# A minibinder against an actinomycete cyclase

The target is a cyclase from Actinomycetes, and the chain shown may be one domain of the protein. The binder has 76 residues and three helices.

Target sequence: MTRTFIERTVIDAPLEAVWTNSLSIDVHLASMRRSSERAVAGVVSGLNGLDETVTWRARHFGLWFEMTSRITELDPYRRFVDEQTTGPFQSFRHEHEFTWRQGHTEMVDIVHLASPILPRSTEAMILLPYMRRLIRQRNAHLVRSSEPSAPSVPQKRPSSSNS

Starting binder sequence: QPSFSPDEFRRLLEVLIEFRRQRRNGDDDEARQAELLRKFRDLLSSFGFSSDYSDSSIALILLQFFLLLRRFFRRR

Co-folded model of the target and the binder:
Amino acid sequence: MTRTFIERTVIDAPLEAVWTNSLSIDVHLASMRRSSERAVAGVVSGLNGLDETVTWRARHFGLWFEMTSRITELDPYRRFVDEQTTGPFQSFRHEHEFTWRQGHTEMVDIVHLASPILPRSTEAMILLPYMRRLIRQRNAHLVRSSEPSAPSVPQKRPSSSNS
Amino acid sequence: QPSFSPDEFRRLLEVLIEFRRQRRNGDDDEARQAELLRKFRDLLSSFGFSSDYSDSSIALILLQFFLLLRRFFRRR
Repeated sequence: MTRTFIERTVIDAPLEAVWTNSLSIDVHLASMRRSSERAVAGVVSGLNGLDETVTWRARHFGLWFEMTSRITELDPYRRFVDEQTTGPFQSFRHEHEFTWRQGHTEMVDIVHLASPILPRSTEAMILLPYMRRLIRQRNAHLVRSSEPSAPSVPQKRPSSSNS
Repeated sequence: QPSFSPDEFRRLLEVLIEFRRQRRNGDDDEARQAELLRKFRDLLSSFGFSSDYSDSSIALILLQFFLLLRRFFRRR
């Protein structure tokens, strides 16, 4: 059984910049550092494109997960879709939509997923809220990375370790 | 809700206890995770579930069982 959630985000940046950052492997990895996410196969840096795949490896809840996604639809500066080809879910489909409105970009994320074995209560109570939080985290990073006045990277610290 | 023999339930608990131990210790060893998932896959097969799931699917199923049982016991 497939479940759906929607996230809407307003970004004070040109549509082209938001679009480009949304397809950037490098921006995605920066947004997901808390899960130790890496791109390990397919397009491992730069911009993702139609029919291209990326294999992601990340740690969640103390477990390593691996997921391969493919860009299955791409309409420049309007919409793209990525779908799991192999990975933890029974199915996973993520639609990204972009609209320019009066000085800002409106971005809509529509996420469809199903786990391989129910219980349905675990999907509703834990999996969906967690996935929604991950999307919000990625989107907060897109806001910071896309807006012209936001610092893209904190200033380098004097030492690589504070020990 | 699966029906378990006492032995099957004990084996499930052993897998979940080991997962909890690895998680508490911050154990990120991929080989140790692979062994845990192999044990859990074998257990799922003995319950009559498919063994054709990927390791990532097995990991998600394990997580869902762990969280379900933890949630259930917290409600007692």

The site on the target combines a strand and turn running from R57 to E66, a loop at G87, P88 and F89, and a largely nonpolar stretch from P116 to L127 that passes from loop into helix. The binder initially lays its third helix across this surface and approaches the strand with the loop between its first two helices.

All structures and binding outcomes here are computed, not measured. Each variant is made from the best design so far and compared with it.

## D28→L

With D28→L, predicted affinity is greatly improved. In the binder's loop, D28 lay against target R59 and formed a backbone hydrogen bond to W64. Leucine instead bonds through its backbone to R59 and covers target G62 and L63. Binder R23 and L67 also reach target F61, although binder D27 and S54 each lose a hydrogen bond. Better burial of the target's nonpolar turn may explain the gain. This variant becomes the best design so far.

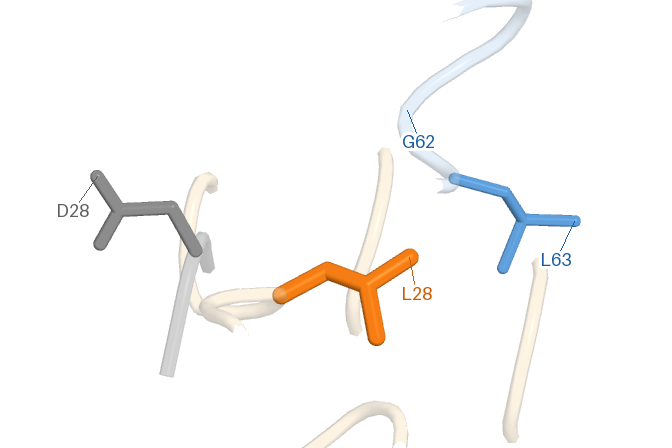
D28→L beside target G62 and L63, with the old binder laid onto the new pose, the old side chain gray, the new one orange and target residues blue. In every panel, a dashed line is a polar contact in that particular model; the text goes by what most predictions agree on, which may be fewer bonds.

## P2→T, S57→D, L60→V and L67→I

For this binder, these four mutations are predicted to hinder binding severely, and no reliable pose emerges. Binder P2 was peripheral, but S57 bonded to the backbone of target G87 and P88, L60 rested on P88 and F89, and L67 met F61 and I126. Aspartate may be poorly suited to facing backbone carbonyls, and valine shortens a hydrophobic contact, though neither effect is isolated.

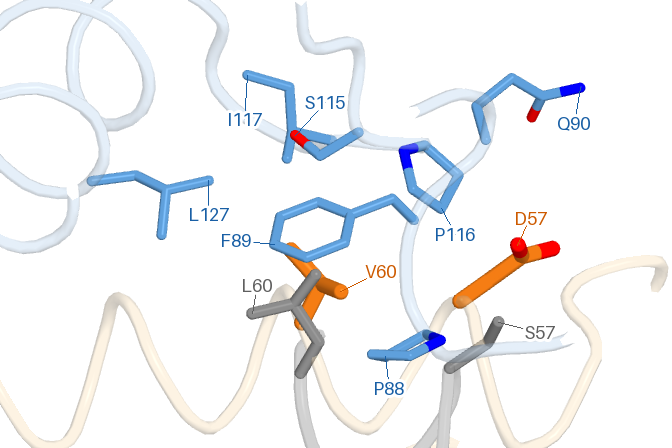
L60→V and S57→D, with target residues including P88, F89 and P116.

## L63→F

According to the prediction, the L63→F variant binds worse than the best design so far. Leucine in the binder's third helix touched target F61 and F65. Phenylalanine keeps both and adds target H60, L63 and Y130, but binder S57 loses its contacts with G87 and P88. The larger ring may displace the helix, so that touching more residues gives a poorer fit.

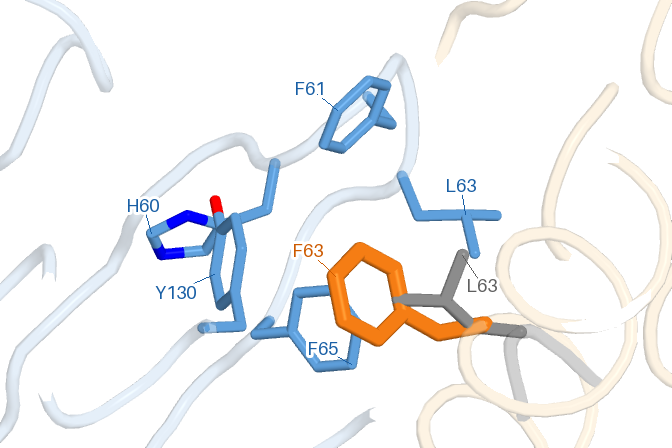
L63→F among target H60, F61, L63, F65 and Y130.

## L28→D, S56→D, L63→G and Q64→V

The computed effect of these four mutations on binding is an improvement. Binder D56 keeps serine's hydrogen bond to the backbone of target E66 and lies against E66, G87 and P88. Glycine at binder position 63 gives up most of leucine's contact. Next to it, V64 reaches target F61, L118 and I126, where glutamine rested only on L118. The restored binder D28 again bonds to target W64.

A compact nonpolar group at position 64, with less bulk beside it, plausibly seats the helix better, but no mutation can be credited alone. Leucine at 28 is evidently dispensable in this setting. This variant becomes the best design so far.

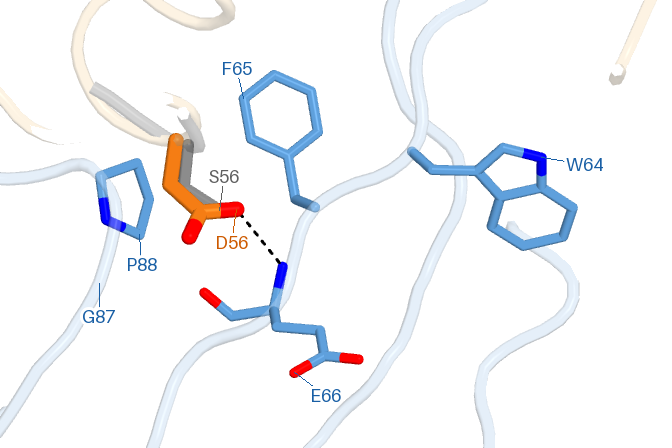
S56→D with target W64, F65, E66, G87 and P88.

## F19→Y, R23→K, L60→M and I61→M

Predicted affinity for this combination is severely compromised. Binder Y19 adds a hydrogen bond to the backbone of target F61, while K23 gives up arginine's bond there for one to R59. Both methionines reach target L118, but M61 leaves P116, and binder F49 and S57 lose their hold on I117 and P116 respectively. Flexible methionines may fit this loop less well than the branched residues they replace.

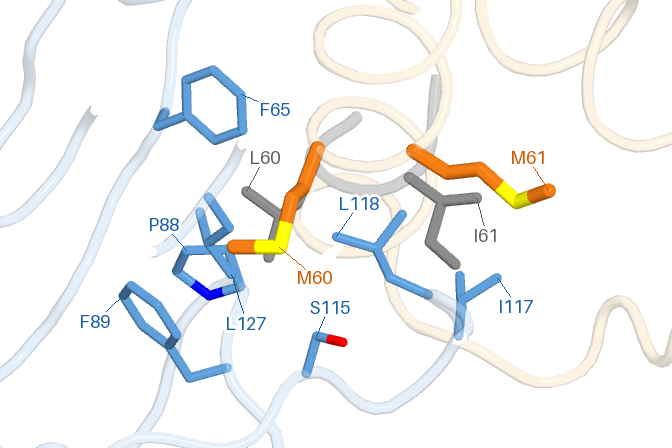
L60→M and I61→M, with target residues including P88, F89, I117 and L118.

## E30→D

For this binder, E30→D is expected to hinder binding. Both acids form a salt bridge from the second helix to target R57, but aspartate is one methylene shorter. Binder D28 loses its hydrogen bond to target W64, and binder L68 leaves T122. Preserving the bridge with a shorter arm may pull other contacts out of place.

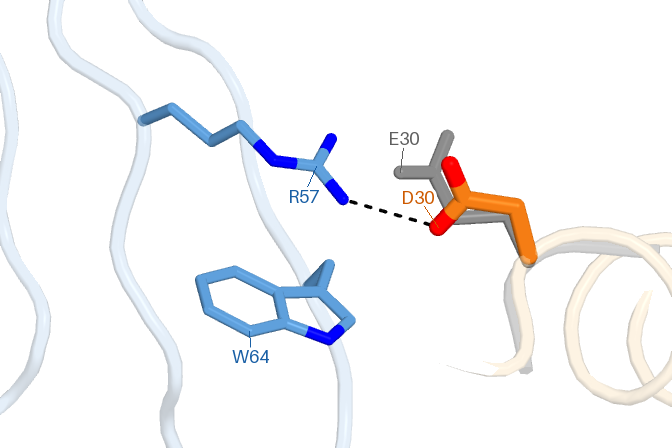
E30→D beside target R57 and W64.

## D28→F, S57→W, L60→K and V64→F

According to the prediction, this variant binds far worse than the best design so far, and its placement is uncertain. Three aromatic side chains replace smaller ones that met target W64, P116 and the patch around L118. Lysine brings a charge to where binder L60 covered P88 and F89. Crowding and charge burial are both plausible causes.

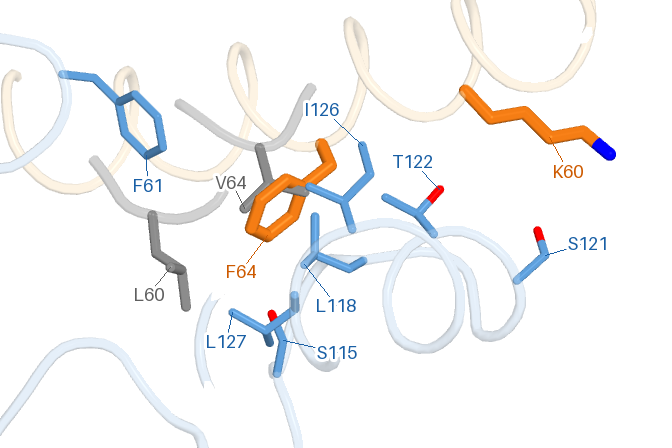
V64→F and L60→K, with target residues including F61, L118, I126 and L127.

## R23→K, F49→L, L68→Q and R71→L

The modelled effect of these mutations on binding is a reduction. Binder K23 and L71 lack the hydrogen bonds that the arginines made to the backbone of target F61 and M125. Binder L49 only grazes I117, which phenylalanine covered. Binder Q68 gains a hydrogen bond to target T122 but loses leucine's contact with I126. One new polar contact apparently cannot offset these losses around the rim.

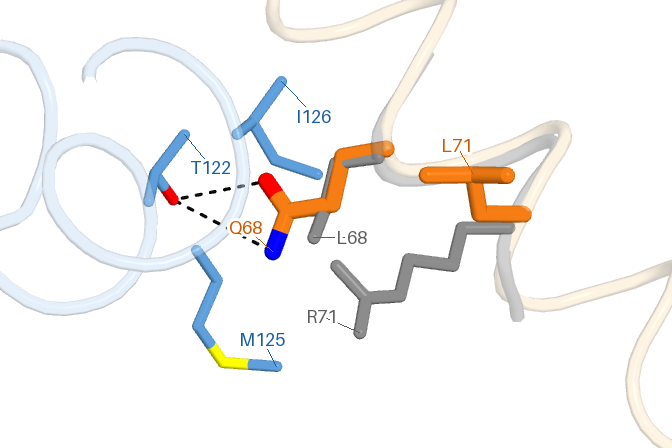
L68→Q and R71→L near target T122, M125 and I126.

## E30→P, G63→I, V64→A and R71→A

With these four mutations, computed affinity falls sharply. Binder P30 loses the salt bridge to target R57, and A71 loses the bond to M125. Binder I63 now presses on target F61, L63 and F65, whereas A64 keeps only L118 of valine's three partners. Moving bulk from 64 back to 63 may be unfavorable, but the lost polar contacts could matter as much.

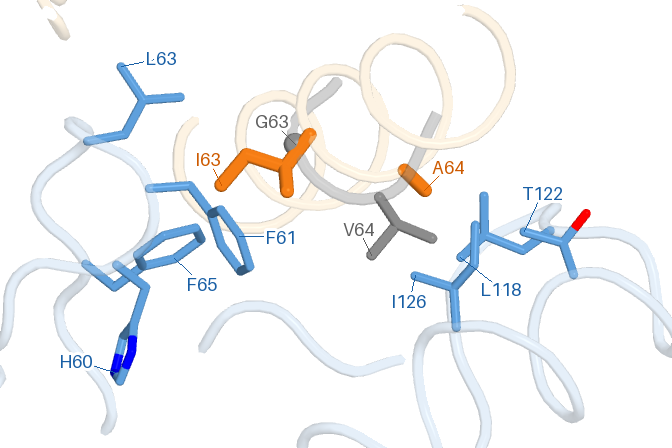
V64→A and G63→I, with target residues including F61, F65, L118 and I126.

## S57→A

For this binder, S57→A is predicted to be roughly binding-neutral. Alanine stays against target P116 but lacks serine's hydrogen bond to the backbone of P88. That bond seems to contribute little, perhaps because a hydroxyl must give up water to form it. The best design so far keeps serine.

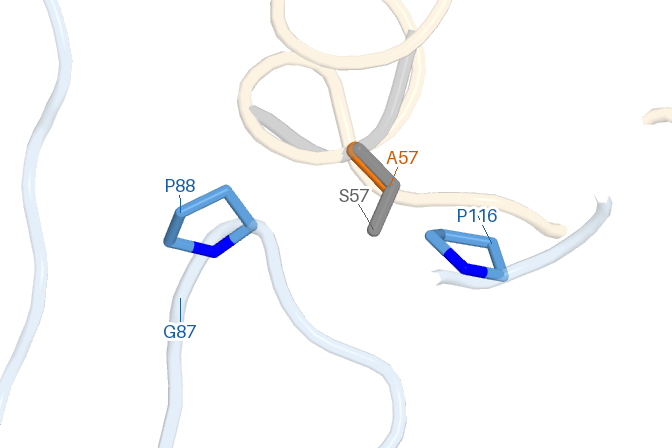
S57→A beside target G87, P88 and P116.

## F49→L, D56→E, L62→I and F72→Y

According to the prediction, this variant binds much more weakly than the best design so far. Binder E56 remains on target G87 and P88 but loses aspartate's bond to the E66 backbone, and L49 again has little contact with I117. Binder I62 moves against target L63, while position 72 stays off the interface. Binder D29 gains a salt bridge to target R59, but binder F19, R23 and D27 lose contacts along that strand and turn. The longer acid at 56 may contribute to this rearrangement.

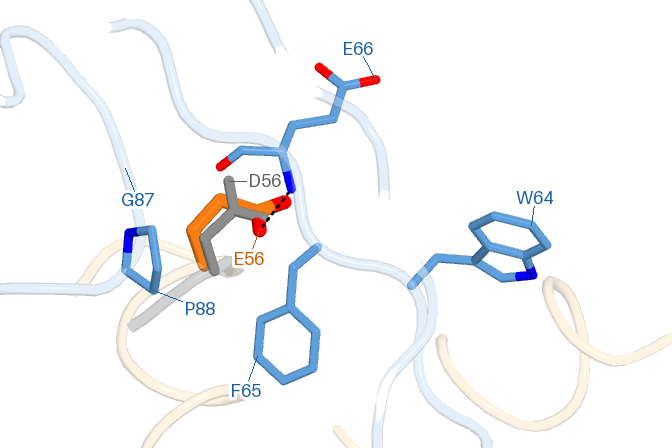
D56→E with target W64, F65, E66, G87 and P88.

## E30→Y, Q33→N, L60→K and V64→L

The predicted effect of this set on binding is a large reduction, with no dependable pose. Tyrosine removes the charge that paired binder E30 with target R57. Asparagine shortens binder Q33, which lay on target L63 and W64 and bonded to the W64 backbone. Binder K60 again puts a charge at a nonpolar contact, and L64 is larger than the valine it replaces. Any of these could be responsible.

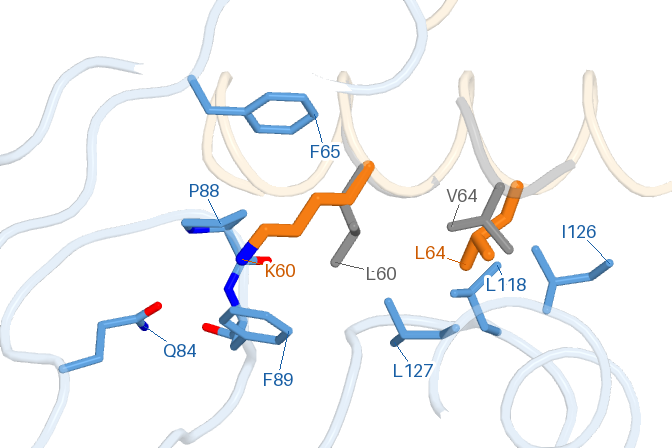
V64→L and L60→K laid onto the earlier design's pose, with target residues including P88, F89, L118 and I126.

## F19→V

With F19→V, predicted affinity is compromised. Phenylalanine reaches from the binder's first helix to target L63, whereas valine only brushes F61. Binder D27 and D28 lose their backbone bonds to the target strand, despite new interactions between binder R23 and target R59 and between binder D28 and target R57. The large ring probably helps hold this side of the interface in position.

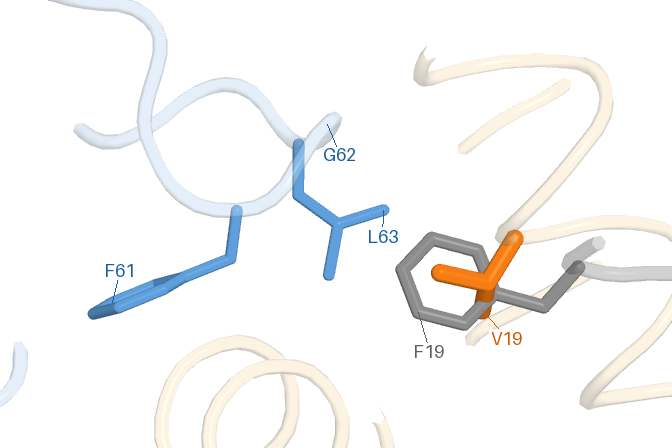
F19→V near target F61, G62 and L63.

## E30→Q, D56→P, I61→M and V64→K

For this binder, these mutations are expected to hinder binding greatly, and the model finds no trustworthy arrangement. Binder Q30 cannot form a salt bridge with target R57, and P56 lacks the side chain that bonded to E66. Methionine replaces binder I61 at target P116 and I117, while lysine brings a charge to valine's place among F61, L118 and I126. Their separate costs are unknown.

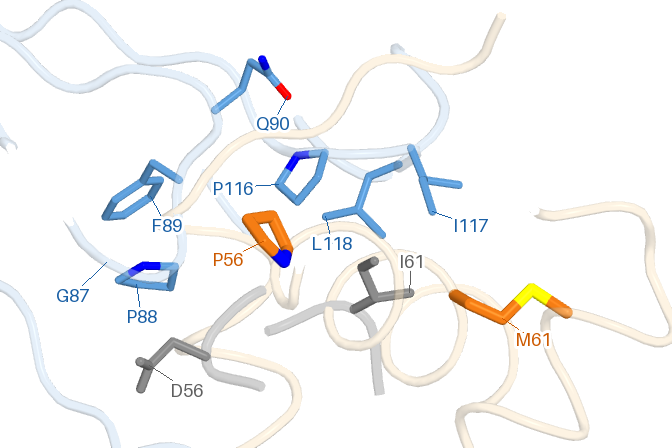
D56→P and I61→M laid onto the earlier design's pose, with target residues including G87, P88, P116 and I117.

## Y53→L, S57→M, L60→F and G63→Y

According to the prediction, this variant binds far worse than the best design so far and has no well-defined pose. Leucine removes the ring that binder Y53 laid on target P116 and I117. The other three mutations enlarge successive turns on the contact face of the third helix, which may keep it from settling against the target.

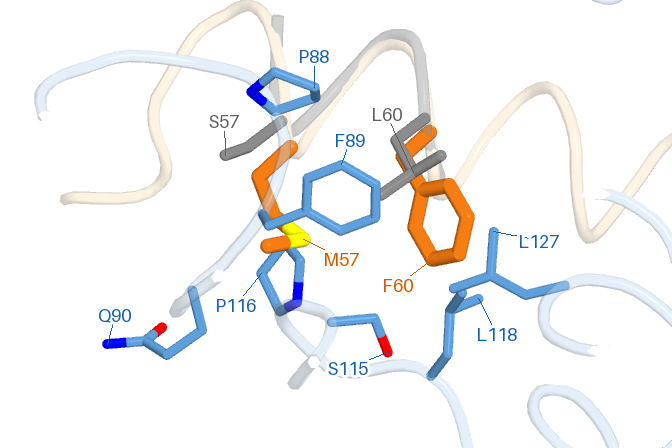
L60→F and S57→M laid onto the earlier design's pose, with target residues including P88, F89 and P116.

## R23→P, E30→F, Y53→F and S54→T

The computed effect of these mutations on binding is a steep reduction. Binder F53 retains tyrosine's contacts with target P116 and I117, and T54 remains marginal. Binder P23, however, loses the bond to target F61 and may distort the first helix, while F30 lies on R57 and W64 without a salt bridge. Binder D27 and D28 lose their backbone bonds, and although binder D29 pairs with target R59, binder R24 brings a like charge close to it. The damage appears concentrated along the strand.

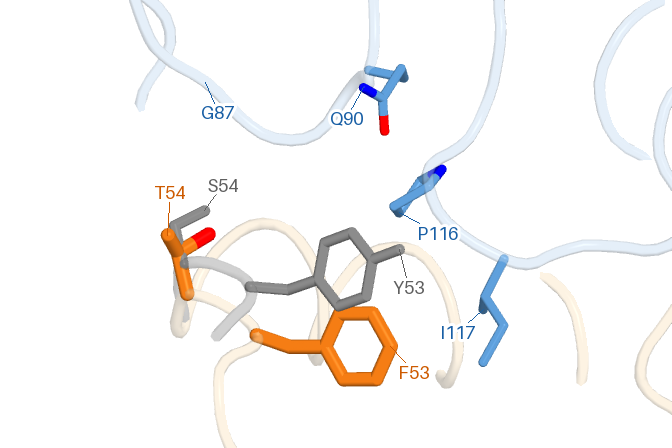
Y53→F and S54→T with target G87, Q90, P116 and I117.

## L67→V

With L67→V, predicted affinity is essentially unaltered. Valine in the binder's third helix meets target F61 and I126 just as leucine does, suggesting that the extra carbon adds little. The best design so far keeps leucine.

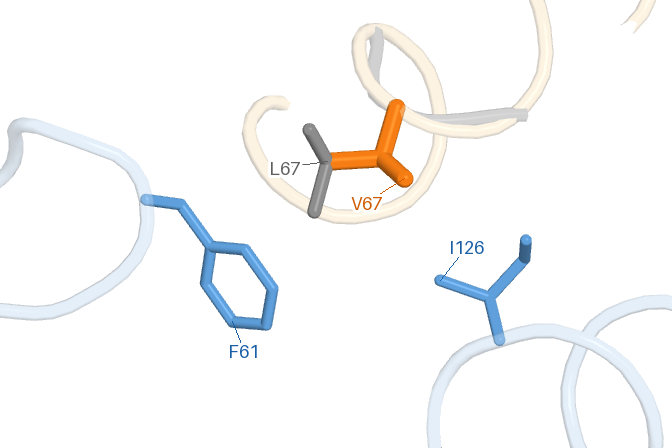
L67→V with target F61 and I126.

## The final design

The best design overall comes from L28→D, S56→D, L63→G and Q64→V. Because position 28 has reverted, it differs from the start only at 56, 63 and 64. It is predicted to bind far better than the starting binder, and its interface is modelled with confidence.

Final binder sequence: QPSFSPDEFRRLLEVLIEFRRQRRNGDDDEARQAELLRKFRDLLSSFGFSSDYSDDSIALILGVFFLLLRRFFRRR

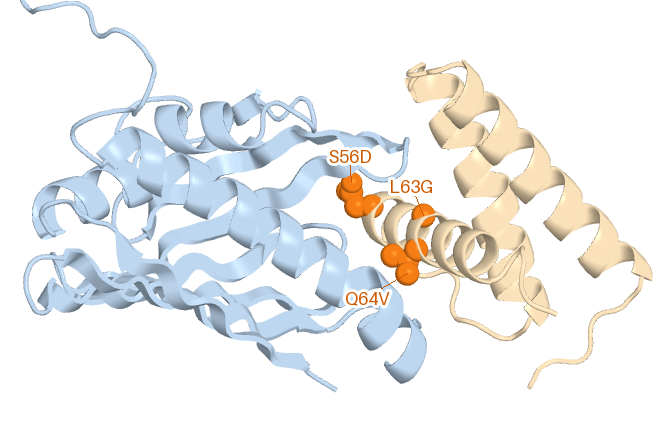
The final complex, with the target pale blue, the binder pale orange and the side chains that differ from the start as orange spheres.

## What this target wants from a binder

The predictions favor a third helix with modest aliphatic side chains: binder L60 on target P88 and F89, I61 on P116 and I117, and V64 among F61, L118 and I126. Binder position 57 accepts serine or alanine, and 67 accepts leucine or valine. Position 63 is glycine in the best design, and enlarging it from leucine to phenylalanine is unfavorable.

Around this core, they favor a large ring at binder 19 against target L63 and the full length of glutamate at 30 for target R57. The best design also covers target I117 with binder F49 and Y53, and bonds to the target backbone through binder R23, D27, D28, Q33, D56 and R71.

The changes to avoid are added bulk on the third helix's contact face, charge at binder 60 or 64, and loss of the acid at 30. Most of these warnings come from combined mutations, so they are less certain than the single-mutation results at 19, 30 and 63.